# Nanobody edits at a strand surface of a forkhead-associated protein

An exposed leucine, set on a strand among aspartates and lysines, marks the site examined here on a forkhead-associated protein from Spirochaetales. The binder is a 117-residue nanobody.

Target sequence: MGYKYCSEGHIMDPSWKYCPVCLAPLAGWLLTLDKEGKAHKFYTIHEGKSFLGAGADCELRVLGQGLSRQQAYITIIDGLCNIVDMGNGDCMKVNDVETTRSSLIDGDLIQFGEAVFKIKLL

Starting nanobody: QLQLVESGGGLVQAGGSMRLSCAASGFPAIFSMGWHRQAPGKQRELVAKINYESGSIDDSVKGRFTISRDNTKNTVYLQMNSLKVEDTAVYYCAALALSGSRLRTYWGQGTQVTVSS

Modelled complex:
């Protein structure tokens, strides 16, 4: 009973033909920013719920940025985007405001410790 | 070095109009700019801001106040119409920006807006 991974790196049951995350419509991207504010890496977000963290089972698996295994989750449902900090790591800031949950609009900035992300929404 | 310079405040009669300006200099990366206000004895509150990449606007004074930016994106404006006495406050320019590795909100010195009856 091992794992397999889809082309976007999502964990799958070995018996599945299709990744259920990737079957959901594309809804946006999460981008890491460097010290000069330029996008460095891009992570595809699909409609539904996506966990963000360093854990292998996160839909938005971000390594090397000091995130906890399950740092937060993002939901994009009916065109509405929300983020919820799970409290397992550094406190979340959205647009430099510390919060445990927030709605997000296109271009919003999310921070955990020194890690800075920008969200892009369709 | 890093500066937000506000201008345009002052005294105005109720029903009148006023335009505030805020010029930014020295910032390597600005992600949004906008205006907050603080009336005496009240908490500072968001009035309006523009996300610089998306152009999306977040505002709280619908129909009366309009935020805009110039073509260089170094200056934002707040057009305030149909002013009421309760709009009296110190208005602060704010920028969400990176400086070094730190994402922070930077504030101007504030400009007084006084609406008389």

All structures and outcomes below are computed predictions rather than measurements, and real binding may differ. Residues are numbered sequentially along each chain, not by an antibody scheme. Each variant is made from and compared with the template, the best design so far.

In the starting model, binder F31, L96 and L103 surround that leucine, target L109. In CDR2, N51 and S54 hydrogen-bond to the backbone of target G107 and D106, respectively, while E53 pairs with target K118 and K120.

## The hydrophobic centre and its charged border

L103G+T105D, in CDR3, sharply decreases predicted affinity. In the template, L103 rests against target L109 and V116, and T105 hydrogen-bonds to target D96. The variant has no reliable pose. Glycine removes a hydrophobic side chain and aspartate may repel D96, but the effects cannot be separated.

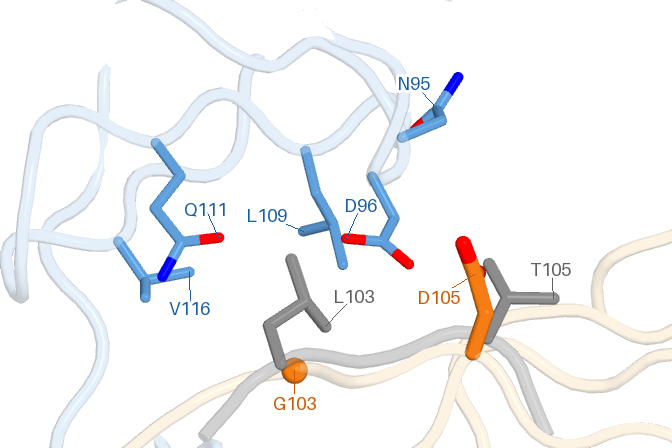
L103G+T105D laid onto the earlier pose near target D96, L109 and V116, with old side chains gray, new ones orange and target residues blue. Here and below, any dashes link polar atoms that lie close in one sampled model; the text goes by what most predictions agree on, which may be fewer bonds.

A29Y, in CDR1, ranks lower. A29 only grazes target E36, and the tyrosine variant cannot be placed with confidence. A large ring may fit poorly beside this target loop, although the contacts do not establish that.

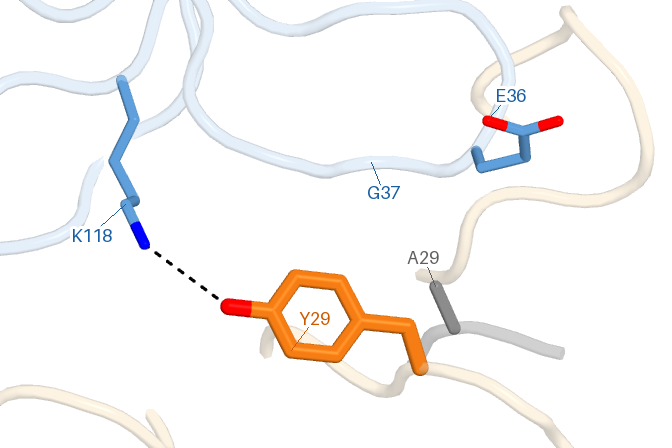
A29Y with target E36, G37 and K118.

With E53Y+S101Q, predicted affinity decreases. E53 forms salt bridges with target K118 and K120, whereas S101 in CDR3 merely brushes target K35. The new pose is uncertain. Loss of the negative charge is a plausible cause, but the glutamine may also contribute.

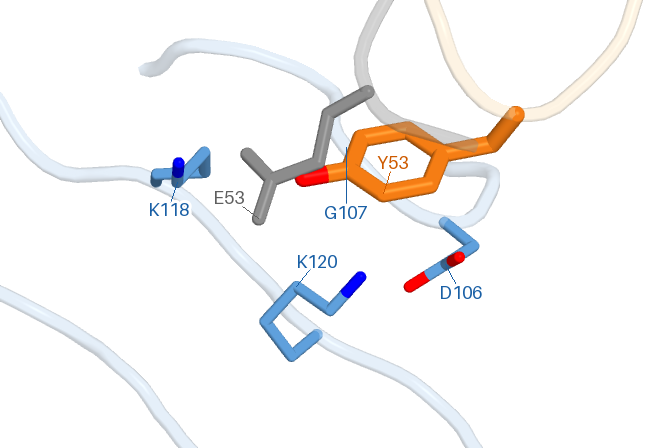
E53Y laid onto the earlier pose, near target D106, K118 and K120.

L96D also ranks below the template. This CDR3 leucine lies against target N95 and L109, and no dependable pose emerges with aspartate. A carboxylate is costly to remove from water and is probably a poor cover for the target's leucine.

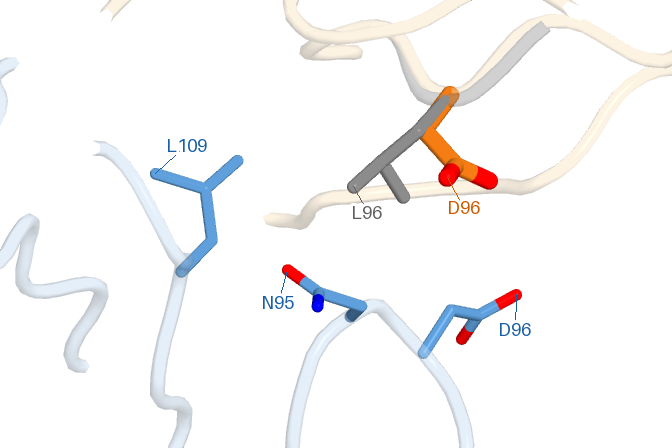
L96D laid onto the earlier pose, beside target N95, D96 and L109.

K49E, in CDR2, brings a large decrease in predicted affinity. K49 has only marginal contact with target N95, so lost packing hardly explains the result, and the variant's placement is unresolved. The reversed charge may be unwelcome near a surface carrying target D96 and D108.

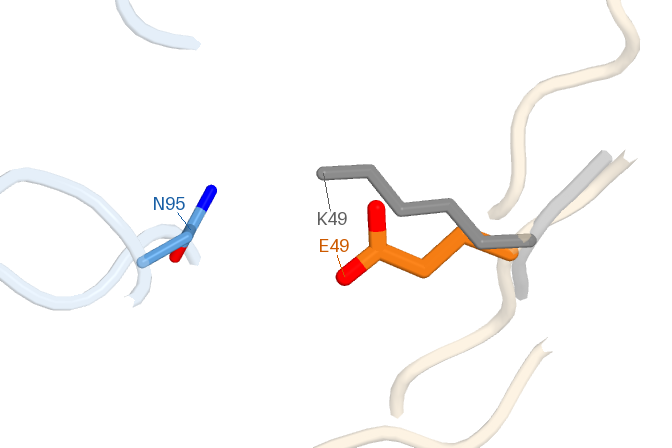
K49E beside target N95.

G100L, in CDR3, ranks lower. G100 sits at the fringe of the interface, just reaching target K35, and the variant lacks a trustworthy pose. The contacts offer little explanation, though leucine could restrict a loop shape that glycine allows.

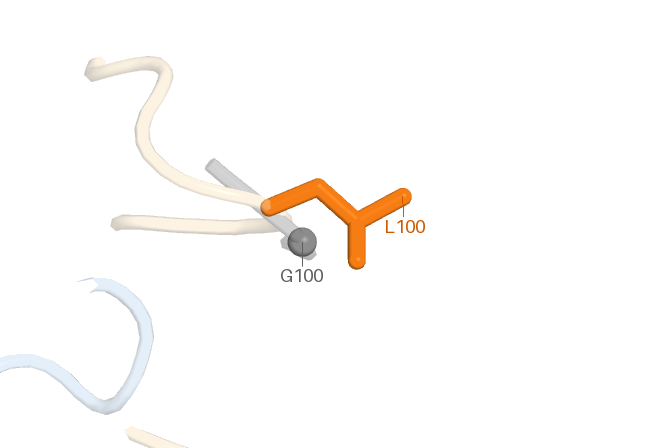
G100L, with no target residue close enough to be drawn.

Predicted affinity decreases with E53V. Valine cannot reproduce the glutamate's salt bridges to target K118 and K120, and the complex is no longer confidently modelled. As a lone edit, it points more directly to a role for the charge or reach of E53.

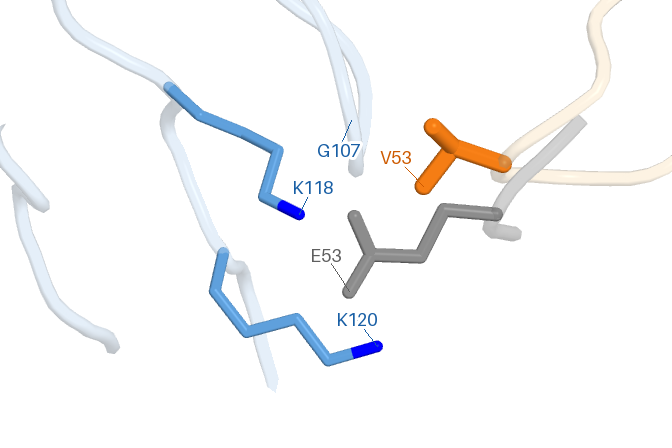
E53V with target G107, K118 and K120.

E53I likewise ranks lower, again without a reliable pose. Isoleucine offers more hydrocarbon than valine to the stems of target K118 and K120, but nothing to their charged tips. Hydrophobic bulk appears to be no substitute for the acid.

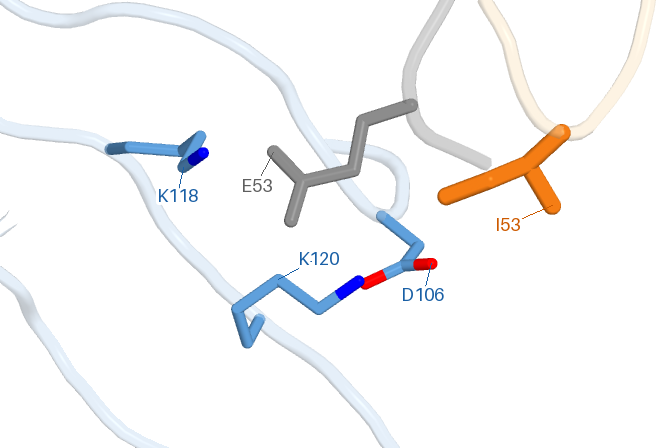
E53I laid onto the earlier pose, near target D106, K118 and K120.

L96R ranks far below the template. It puts a long, charged side chain where leucine meets target N95 and L109, and its own contacts cannot be assigned. Since either charge fares worse here, the position probably needs nonpolar packing, despite the nearby target D96.

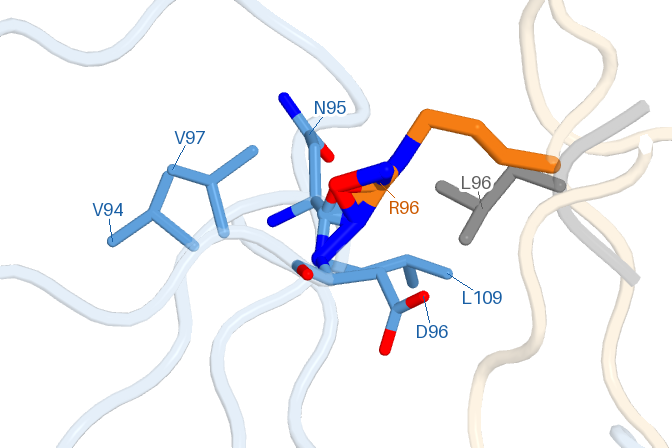
L96R among target N95, D96, V97 and L109.

F31I, in CDR1, strongly decreases predicted affinity. The phenyl ring lies on target L33 and L109, while the isoleucine variant has no well-defined placement. Isoleucine is also hydrophobic, so its shorter, branched shape may be the difficulty. The starting design remains the template.

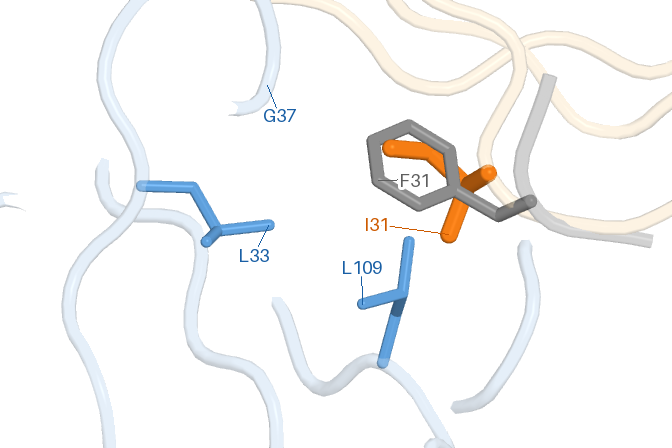
F31I with target L33, G37 and L109.

L103Y increases predicted affinity and is carried into the template. Tyrosine keeps the leucine's contacts with target L109 and V116. Meanwhile binder F31 leaves target L33 and gains G107, D108 and K118, and binder E53 stops packing against K118. The benefit may come from the broader ring, the resettling of F31, or both.

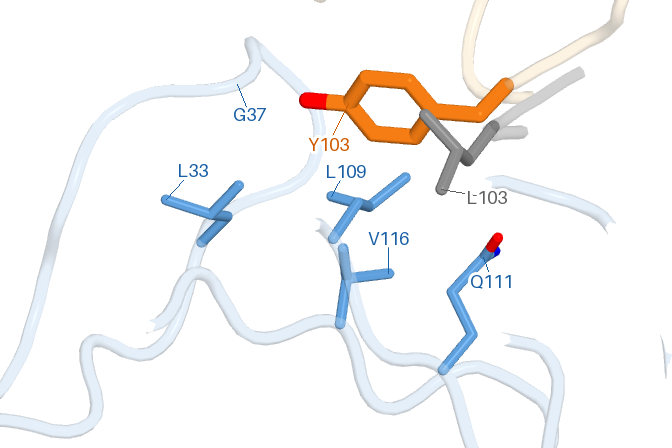
L103Y with target L33, L109, Q111 and V116.

## The lysines and the exposed backbone

S101D leaves the ranking essentially unchanged and is not retained. Where serine scarcely reaches target K35, aspartate rests against it and forms a salt bridge. An ion pair at the rim may gain little because water already solvates both partners well.

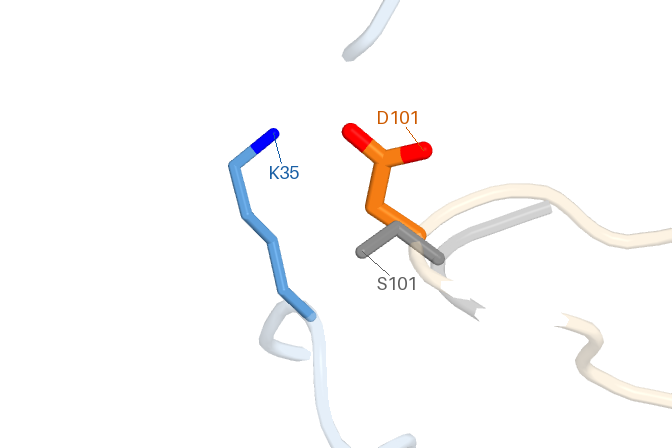
S101D beside target K35.

S54N produces a steep decrease in predicted affinity. S54 sits against target D106 and hydrogen-bonds to its backbone, whereas the asparagine variant cannot be reliably positioned. An amide can also form hydrogen bonds, but it may be too large for the spacing that suits a hydroxyl.

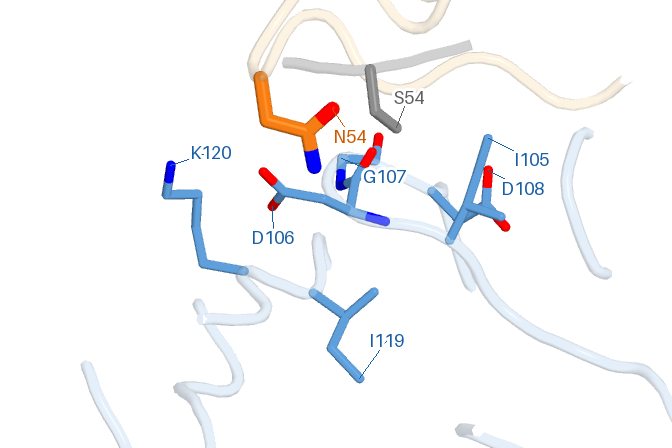
S54N laid onto the earlier pose, near target I105, D106, G107 and K120.

F31D ranks about level with the template, which keeps F31. The ring's packing against target G107, D108, L109 and K118 gives way to a salt bridge with K118, and the pose shifts. Binder K49 and S56 gain hydrogen bonds to target S103, binder N51 moves from target G107 to I105, and binder E53 loses contact with target D106. The new interactions may offset the lost ring. F31I comes from an earlier template, so the two replacements are not directly comparable.

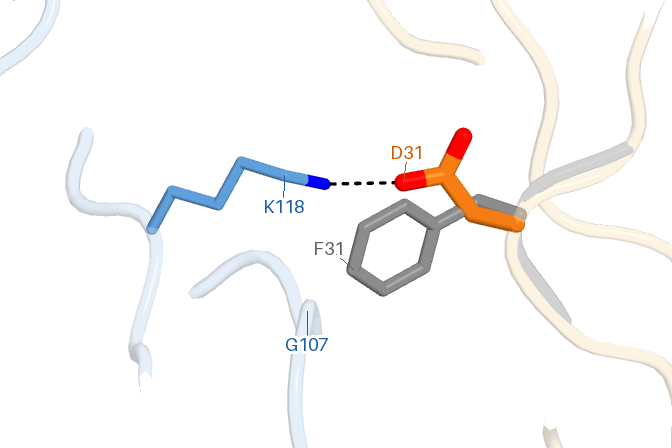
F31D near target G107 and K118, with the old binder laid onto the new pose.

## The CDR2 and CDR3 flanks

S56M+S101G ranks higher, and both edits join the template. Before and after, binder position 56 only skims target I105, and position 101 only skims target K35. These contacts do not explain the gain, and neither edit can be credited alone.

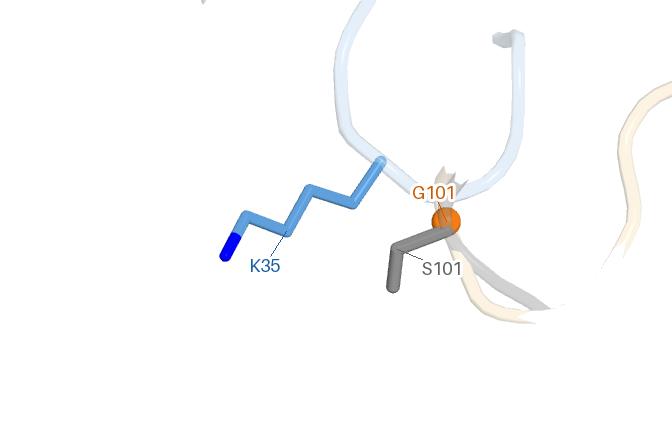
S101G beside target K35.

The reversion Y103L decreases predicted affinity, so tyrosine stays. Leucine holds target L109 but loses V116, and binder F31 returns to target L33, giving up G107, D108 and K118. Binder E53 gains a salt bridge to target K120, evidently without compensating. The result supports a link between Y103 and the seating of F31.

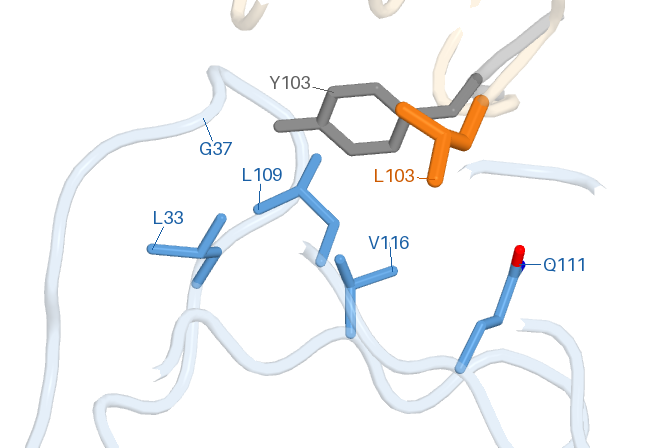
Y103L with target L33, L109, Q111 and V116.

With K49R, predicted affinity increases, and the edit is kept. In this template, K49 lies against target I105 and forms a salt bridge with target D108. Arginine keeps the bridge but not the I105 contact, while binder E53 gains a salt bridge to target K120. The broad guanidinium group may pair better with D108 or seat CDR2 more favorably. A preference for positive charge here also fits the K49E result.

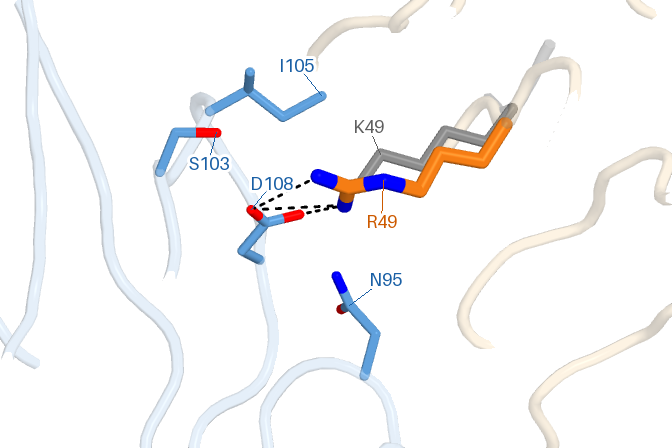
K49R with target N95, S103, I105 and D108.

## The assembled interface

The best design overall carries K49R+S56M+S101G+L103Y. It ranks far higher than the starting nanobody, and its interface is predicted with moderate confidence.

Final nanobody: QLQLVESGGGLVQAGGSMRLSCAASGFPAIFSMGWHRQAPGKQRELVARINYESGMIDDSVKGRFTISRDNTKNTVYLQMNSLKVEDTAVYYCAALALSGGRYRTYWGQGTQVTVSS

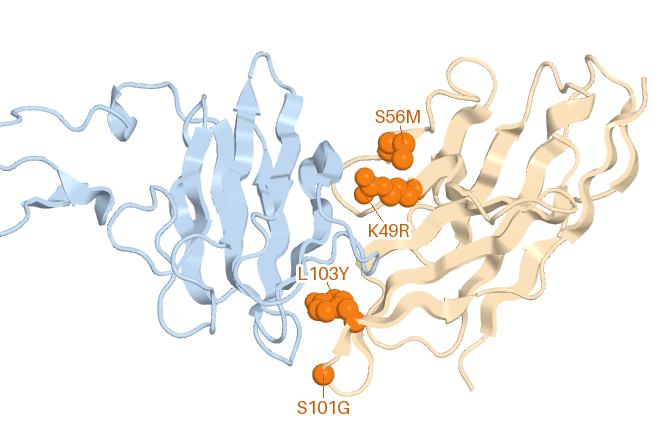
The whole final complex, with the target pale blue, the binder pale orange and side chains that differ from the start as orange spheres.

The predictions favor a binder that covers target L109 with aromatic and aliphatic side chains: leucine at 96, tyrosine at 103 reaching target V116, and phenylalanine at 31, although aspartate there ranks similarly in a shifted pose. Around this centre they favor complementary charges, with binder R49 facing target D108 and binder E53 facing target K118 and K120. Binder N51 and S54 supply hydrogen bonds to the target backbone at D106 and G107, and binder T105 bonds to target D96, though N51 is never varied and T105 never alone. Binder M56 and G101 are supported only as a pair.

On the binder, the predictions disfavor charge at 96, an acid at 49, hydrophobic replacements at 53, isoleucine at 31, asparagine at 54, and bulky residues at 29 or 100. An added salt bridge to target K35 brings no clear predicted benefit.